The starting design was a 120-residue nanobody (VHH), modelled against the UPF0102 protein FHU37_005445 from Actinomycetes.

Target sequence: MNANQALGHYGEKVAVRYLGGIGMWIVERNWRCPEGEIDIVANDPGQRPGSPGTLVICEVKARSARAFQQPTEAIPPPKARRLRLLAERWLHERAPVLLRPAHAEPPPLDIRIDLLAVVLPRRGACTVEHLKGVA

Starting nanobody: DVQLVESGGGLVQPGGSLRLSCAASGFESVKWAVGWFRQAPGKEREFIGSILLGDDDTFYAVSEKGRFTISRDNSKNTLYLQMNSLRPEDTAVYYCAAFRIGGLSMFPYWGQGTLVTVSS

Co-folded model of the target and the binder:
Amino acid sequence: MNANQALGHYGEKVAVRYLGGIGMWIVERNWRCPEGEIDIVANDPGQRPGSPGTLVICEVKARSARAFQQPTEAIPPPKARRLRLLAERWLHERAPVLLRPAHAEPPPLDIRIDLLAVVLPRRGACTVEHLKGVA
Amino acid sequence: DVQLVESGGGLVQPGGSLRLSCAASGFESVKWAVGWFRQAPGKEREFIGSILLGDDDTFYAVSEKGRFTISRDNSKNTLYLQMNSLRPEDTAVYYCAAFRIGGLSMFPYWGQGTLVTVSS
Repeated sequence: MNANQALGHYGEKVAVRYLGGIGMWIVERNWRCPEGEIDIVANDPGQRPGSPGTLVICEVKARSARAFQQPTEAIPPPKARRLRLLAERWLHERAPVLLRPAHAEPPPLDIRIDLLAVVLPRRGACTVEHLKGVA
Repeated sequence: DVQLVESGGGLVQPGGSLRLSCAASGFESVKWAVGWFRQAPGKEREFIGSILLGDDDTFYAVSEKGRFTISRDNSKNTLYLQMNSLRPEDTAVYYCAAFRIGGLSMFPYWGQGTLVTVSS
């Protein structure tokens, strides 16, 4: 494993712990298809019991403090479009397995794309900047 | 069939302690998250903490300030929320919830809730 792969793996571990710490459920990690990959698929539960919540596609960017150039980051529009297509692909592949009863319809799901910027400082704990709904 | 039943709620004085239980059944797979949430009337639901079954990783909301501890017994049929140094603002309905990690369910499973009232 090279240094960039190790940084990416560590960043995803930090992101998972952060998301769990704010009460989101991790549905899947590192999902791949021929068109690309999704780092984390999560569910952000709703405000009332029984709510299906929001399906959240999380992009994780891990950086060392030396490489970090701006505190705010965005997902470029072409990547945002790709992530939306990947989210639809993920739902399509999972829908046959998600349908339990023969007559059940899946509830409408809100889908959101979030960015988690994980910065590894030279000293101290990693920081996570969580940008909700960036695309 | 996943079923979750909370118990142990009641009236407690400020500064007191209370232990909530979540009786859980139907956990046949190895990857579940189980967590505690609360909701005071007219307020948004708050996350308290969760535990990943299998890995035993725990997650706590930053705001809980170390007063609450999630644990489970050796039978793995009951999860607990130990609440110490209770304050009137901890008054809420407390819910246990479970979600299959990597699961194909579109929604979490919720218990019915147990009321905790902190007042003199």

Residues are numbered sequentially along each chain, not by an antibody scheme. The binder lay across a target strand, with its Ala33, Phe37, Ala97 and Phe99 gathered around the target's Trp25. On one side, binder Phe47, Asp57 and Phe59 met the target helix that includes Arg17 to Ile22. On the other, framework residues including Glu44, Arg45 and Trp110 met the target loop around Gln47 and Pro49.

All structures and binding effects described here were computed, and none was measured. A script chose each substitution and applied it to the best design so far, called the current lead.

## Step 1: Phe99 to Tyr

Binder Phe99, in CDR3, rested against target Trp25, Val27 and Asn43. For the Tyr variant, the predicted affinity declined sharply. The complex could no longer be placed with confidence, so there were no new contacts to read. Tyrosine adds only a hydroxyl, which suggests that the ring tip had no room or no partner for a polar group.

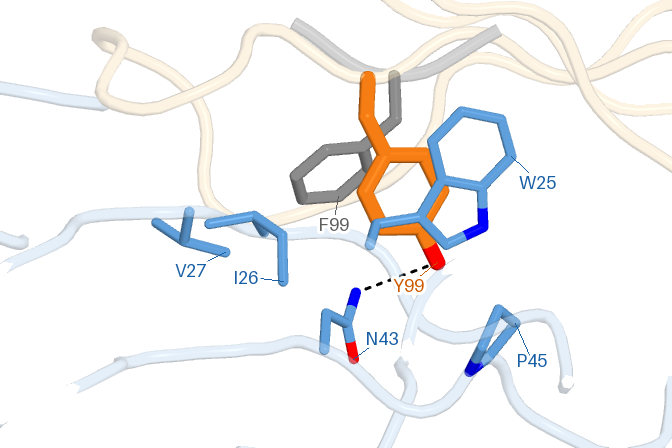
Binder Phe99 to Tyr beside target Trp25, Val27 and Asn43, with the old side chain in gray, the new one in orange and target residues in blue. These views use one predicted model apiece and draw its polar contacts as dashes; the text goes by what most predictions agree on, which may be fewer bonds.

## Step 2: Ser105 to Tyr

Binder Ser105, also in CDR3, only grazed target Leu98. The predicted outcome of placing Tyr here was a loss of affinity. No reliable binding arrangement emerged, and one possibility is that the loop could not accommodate a bulky ring in this position.

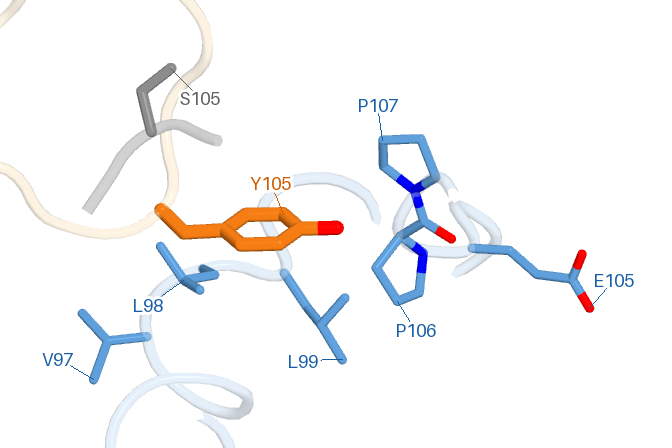
Binder Ser105 to Tyr, laid onto the earlier design's pose, near target Val97, Leu98 and Leu99.

## Step 3: Phe59 to Ser

In CDR2, binder Phe59 lay against Arg17 and Gly20 of the target helix. Per the model, Ser at this position probably impaired recognition severely, and the binder's placement became uncertain. A helical glycine leaves a flat patch that an aromatic ring can cover, and serine was probably too small and polar to do so.

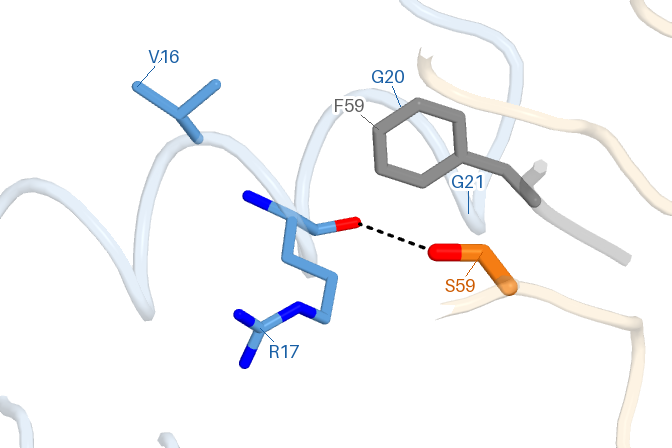
Binder Phe59 to Ser with target Val16, Arg17, Gly20 and Gly21.

## Step 4: Ala33 to Tyr

Binder Ala33, in CDR1, touched target Trp25. When the binder took on Tyr here, the result was a large improvement in predicted binding, and this variant became the current lead.

Tyr33 packed against both Trp25 and Ile26 of the target and formed a hydrogen bond to the Ile26 backbone. The likely benefit was a ring that covered more of the strand while presenting a polar group to its main chain. The gain came despite the loss of binder Asp57's salt bridge to target Arg17, and of hydrogen bonds from binder Arg45 and Gly102 to the backbones of target Arg48 and Val27, respectively.

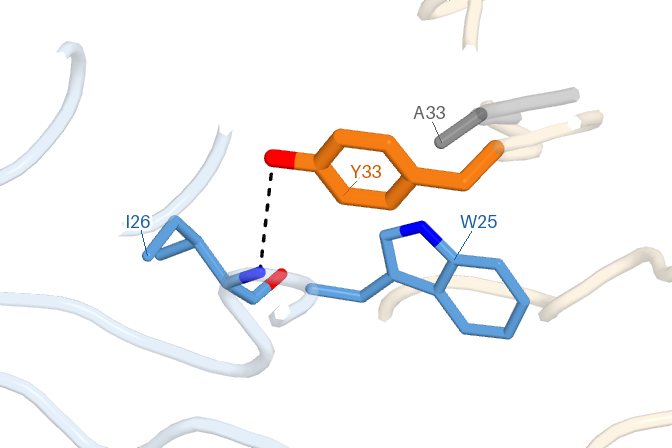
Binder Ala33 to Tyr beside target Trp25 and Ile26.

## Step 5: Gly102 to Leu

In the new lead, Gly102 of CDR3 had no lasting contact with the target. With Leu in place, predicted binding was much weaker than for the current lead.

The leucine found no steady partner either, and the binder shifted. Its Tyr33 stopped packing against target Ile26, its Pro108 left target Trp25, and its Met106 traded a backbone hydrogen bond to target Asn43 for a packing contact. Glycine may have allowed a loop shape that kept these other residues seated.

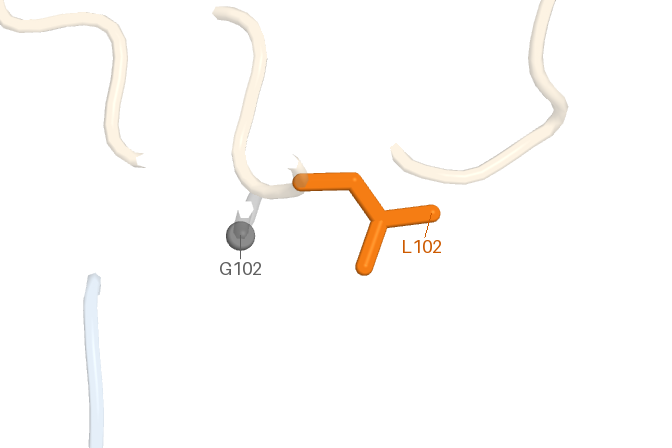
Binder Gly102 to Leu, with no target residue close enough to be drawn.

## Step 6: Ala98 to Tyr

Binder Ala98, in CDR3, made only glancing contact with target Trp25. The binder bearing Tyr here was predicted to engage the target far less tightly than the current lead, and it had no trustworthy pose. A large ring may have disturbed the base of CDR3, where the neighbouring Ala97 and Phe99 both met that tryptophan.

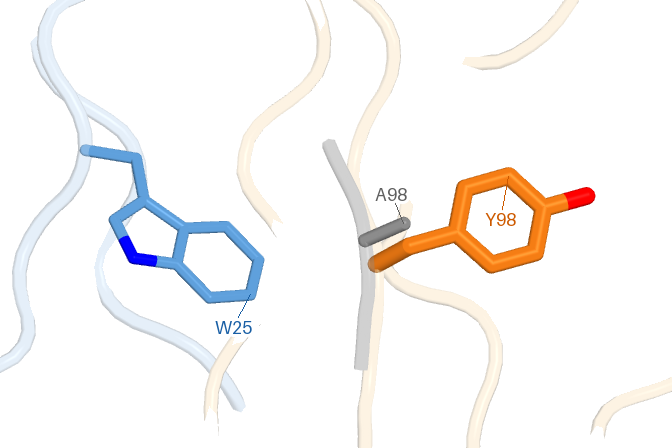
Binder Ala98 to Tyr near target Trp25.

## Step 7: Gly103 to Arg

Binder Gly103 was another CDR3 glycine without a steady partner on the target. For the Arg variant, the computed affinity declined. The arginine made no consistent contact, and binder Met106 lost its packing against target Trp90. The long, charged side chain may have altered the loop while offering nothing in return.

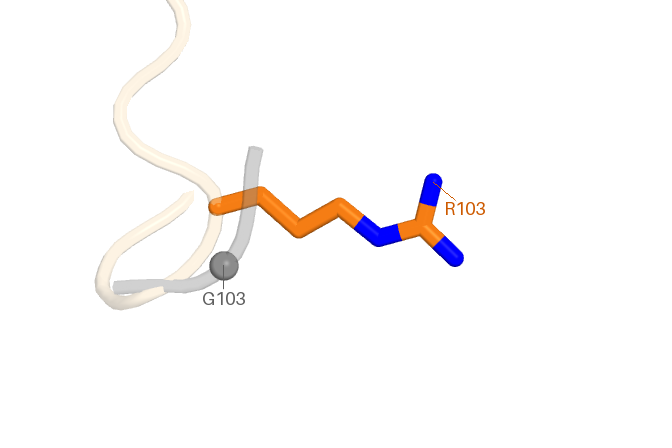
Binder Gly103 to Arg, with no target residue near enough to appear.

## Step 8: Ile101 to Ala

Binder Ile101, in CDR3, brushed target Ile26 and Val27. The predicted outcome of trimming it to Ala was essentially no change in affinity, and the lead kept Ile101.

Ala101 still grazed target Ile26. Binder Gly103 gained a backbone-to-backbone hydrogen bond with target Val27, while binder Tyr33 lost its bond to the target's Ile26 backbone. These changes may have offset each other, and the isoleucine side chain seemed to contribute little.

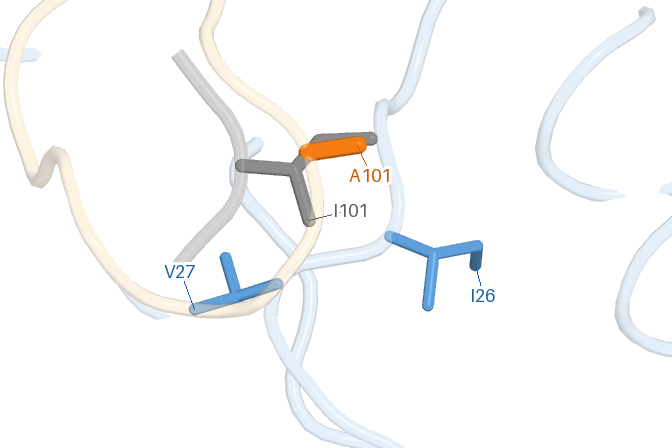
Binder Ile101 to Ala beside target Ile26 and Val27.

## Step 9: Asp57 to Glu

In the current lead, Asp57 of CDR2 only just reached target Arg17. Per the model, lengthening it to Glu probably left recognition as it was, so the substitution was not kept. Glu57 packed against the arginine and formed a salt bridge with it. Such a pair can bring little net benefit, and here the cost of shedding water and ordering two flexible side chains may have cancelled the attraction.

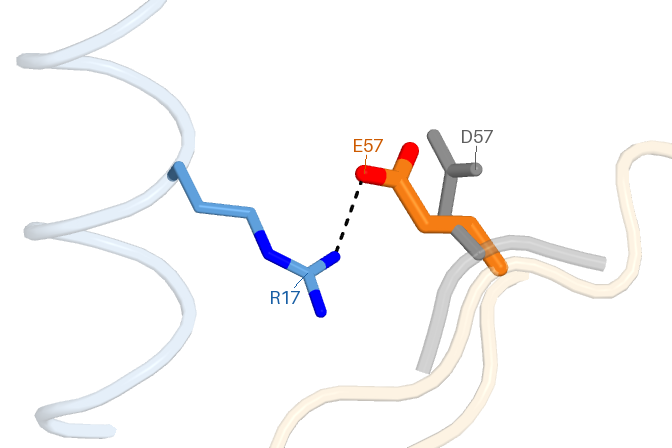
Binder Asp57 to Glu with target Arg17.

## Step 10: Ile101 to Leu

Binder Ile101, lightly touching target Ile26 and Val27, was next exchanged for its isomer. When the binder took on Leu, the result was no appreciable change in predicted binding, and the lead stood. Leu101 skimmed the same residues. Together with the alanine result, this pointed to a tolerant position at the margin of the interface.

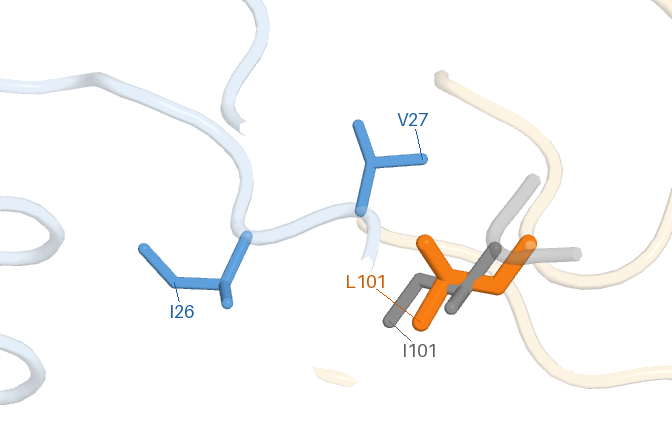
Binder Ile101 to Leu near target Ile26 and Val27.

## Step 11: Ala97 to Met

Binder Ala97, at the start of CDR3, sat against target Trp25. With Met in place, modelled binding was far weaker than for the current lead, and no dependable complex was obtained. The alanine methyl group probably filled the available space already, so that even a flexible, hydrophobic extension crowded the tryptophan.

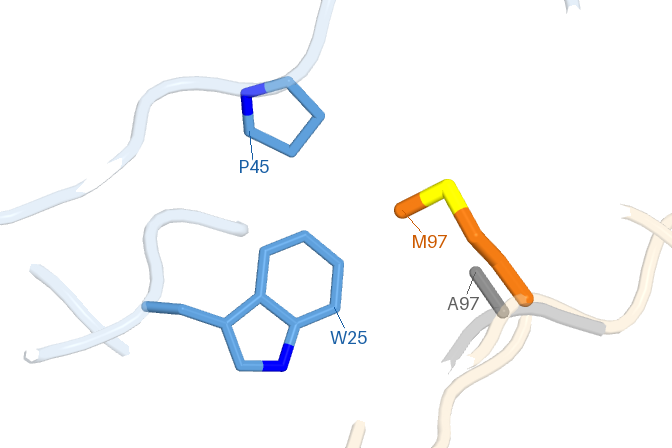
Binder Ala97 to Met with target Trp25 and Pro45.

## Step 12: Tyr33 to Trp

Binder Tyr33 covered target Trp25 and Ile26 and hydrogen-bonded to the Ile26 backbone. The binder bearing Trp instead was expected to engage the target less tightly than the current lead. Trp33 made the same kinds of contact with the same residues, so the contacts did not explain the loss. The larger indole may simply have fitted less comfortably.

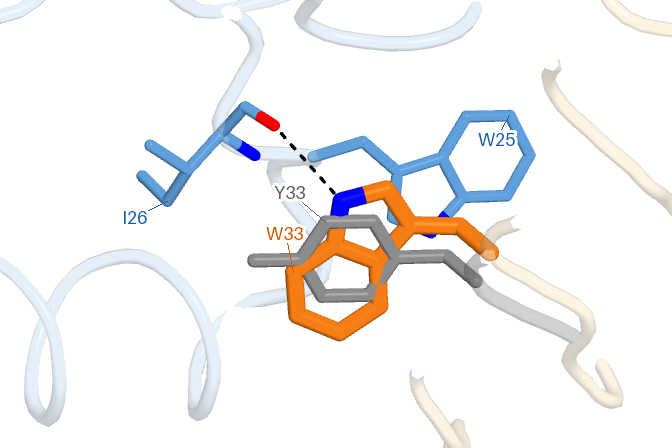
Binder Tyr33 to Trp beside target Trp25 and Ile26.

## Step 13: Phe99 to Thr

Binder Phe99 still spanned target Trp25, Val27 and Asn43. For the Thr variant, the predicted affinity fell steeply, and the model could not settle on a pose. A short, polar side chain presumably left the ring's space unfilled. Alongside the tyrosine result, this suggested a site sensitive to both size and polarity.

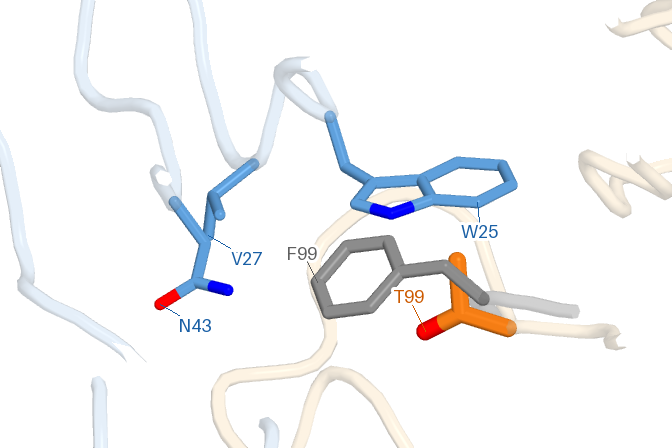
Binder Phe99 to Thr with target Trp25, Val27 and Asn43.

## Step 14: Pro108 to Thr

Binder Pro108, late in CDR3, leaned on target Trp25. The predicted outcome of substituting Thr was a gain of affinity. This variant, carrying both Tyr33 and Thr108, became the current lead.

Thr108 kept the packing and added a hydrogen bond to target Trp25. A threonine hydroxyl can pair with an indole NH, as a proline side chain cannot, and this was a plausible source of the gain. Elsewhere, binder Asp57 regained its salt bridge with target Arg17, and binder Met106 packed against target Asn43 while leaving target Leu98, so a small resettling may also have helped.

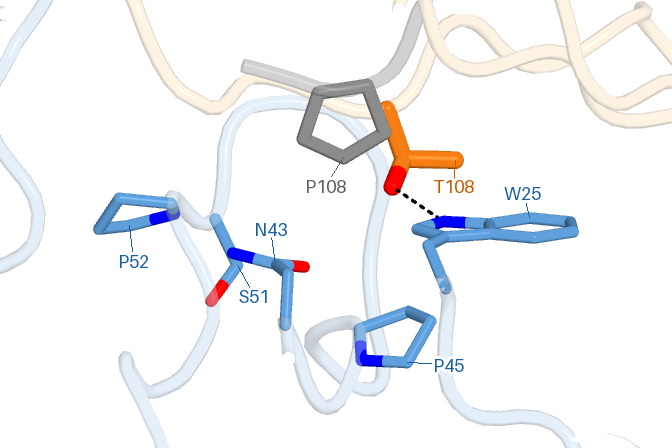
Binder Pro108 to Thr among target Trp25, Asn43, Pro45, Ser51 and Pro52.

## Step 15: Phe99 to Leu

In the new lead, binder Phe99 retained its contacts with target Trp25, Val27 and Asn43. Per the model, replacing it with Leu probably impaired recognition.

The leucine reached target Trp25 and Asn43 but not Val27, which binder Ser105 now touched. Binder Met106 returned to target Leu98. Meanwhile, binder Ala97 and Glu44 lost their packing against target Trp25 and Gln47, respectively, and the salt bridge to target Arg17 broke. Leucine apparently supplied enough nonpolar surface to preserve a defined complex, but lacked the reach and flat face of phenylalanine.

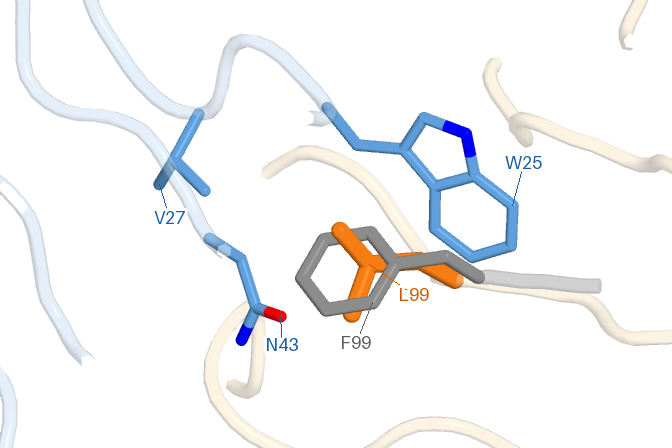
Binder Phe99 to Leu beside target Trp25, Val27 and Asn43.

## Step 16: Gly102 to Leu

Binder Gly102, still without a steady target contact, was changed to Leu again, now in the presence of Thr108. With this substitution in place, predicted binding was weaker than for the current lead. Leu102 did pack against target Leu98, but the binder adopted a different pose. In both backgrounds, then, leucine moved the binder, consistent with a role for this glycine in shaping the loop.

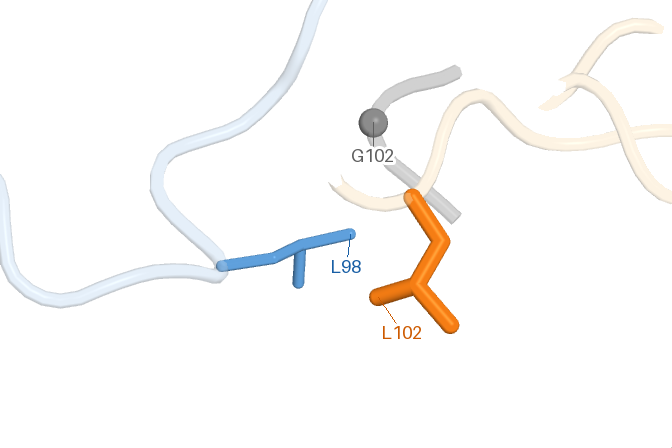
Binder Gly102 to Leu near target Leu98, with the old binder laid onto the new pose.

## Step 17: Leu104 to Gly

Binder Leu104, in CDR3, skimmed the target's helical residues Arg94, Ala95, Leu98 and Leu99. The binder bearing Gly here was predicted to engage the target about as tightly as the current lead, which was retained.

Gly104 stayed in faint contact with target Leu98 and Leu99. Binder Arg45 lost its hydrogen bond to the backbone of target Gly46, and binder Met106 stopped packing against target Asn43. Since a whole side chain could go without evident cost, its loose contacts probably mattered little.

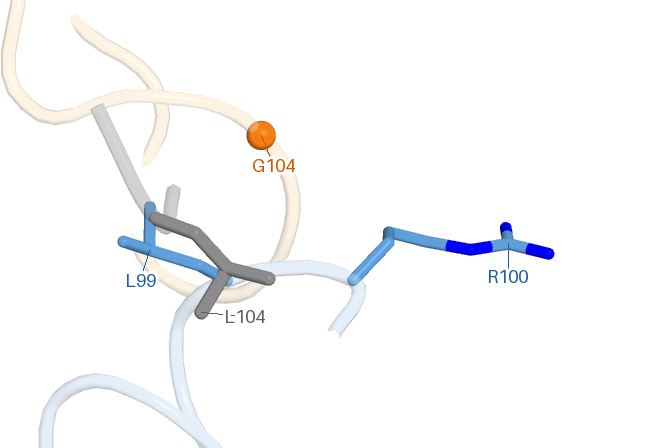
Binder Leu104 to Gly near target Leu99 and Arg100, with the old binder laid onto the new pose.

## Step 18: Phe107 to Tyr

Binder Phe107, in CDR3, lay against Gly50 of the target loop. For the Tyr variant, the computed affinity held steady, and the lead kept Phe107. The new ring rested on target Pro52, and binder Met106 regained contact with target Leu98. Unlike binder position 99, this site seemed to have room for a hydroxyl, though it gained nothing from one.

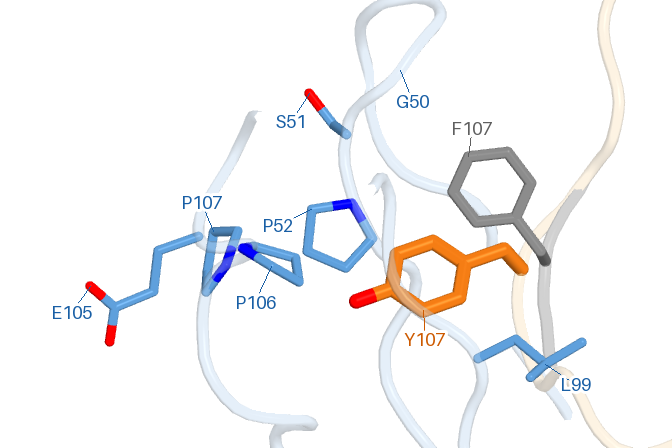
Binder Phe107 to Tyr with target residues including Gly50, Ser51 and Pro52.

## The final design and what the target wants

The best design overall carried Ala33 to Tyr and Pro108 to Thr. It was predicted to bind far better than the starting nanobody, and its interface was modelled with confidence.

Final nanobody: DVQLVESGGGLVQPGGSLRLSCAASGFESVKWYVGWFRQAPGKEREFIGSILLGDDDTFYAVSEKGRFTISRDNSKNTLYLQMNSLRPEDTAVYYCAAFRIGGLSMFTYWGQGTLVTVSS

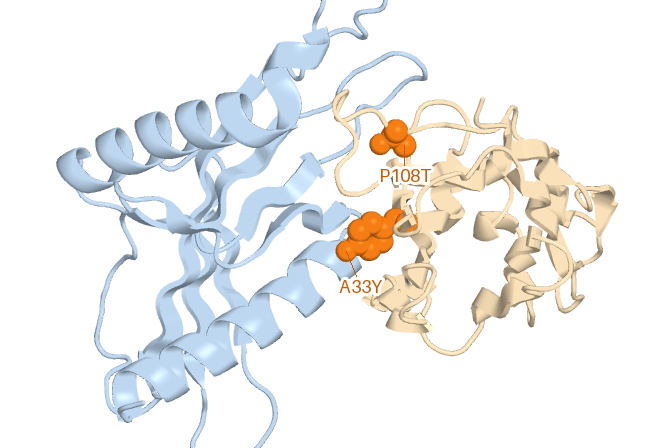
The whole final complex, with the target in pale blue, the binder in pale orange and the side chains that differ from the start as orange spheres.

The predictions favored a binder fitted closely around the target's Trp25 and its strand. At binder position 33 they favored tyrosine, which combined packing with a hydrogen bond to the target backbone, over both alanine and tryptophan. At 108 they favored threonine, a compact side chain that could both touch the target's tryptophan and hydrogen-bond to it. Binder position 99 did best with the plain aromatic ring of phenylalanine, and positions 97 and 98 with small alanines.

On the flanks, the predictions favored keeping the ring of binder Phe59 over target Arg17 and Gly20. The framework residues Phe37, Glu44, Arg45, Phe47 and Trp110 also formed part of the final interface, but none was varied, so their preferences remained untested. Binder positions 57, 101, 104 and 107 tolerated the substitutions tried without any predicted benefit, even when a salt bridge formed.

The changes to avoid in the binder, according to the predictions, were added bulk at Ala97, Ala98 or Ser105, large side chains in place of Gly102 or Gly103, a small polar residue in place of Phe59, and replacement of Phe99, even by so close a relative as tyrosine.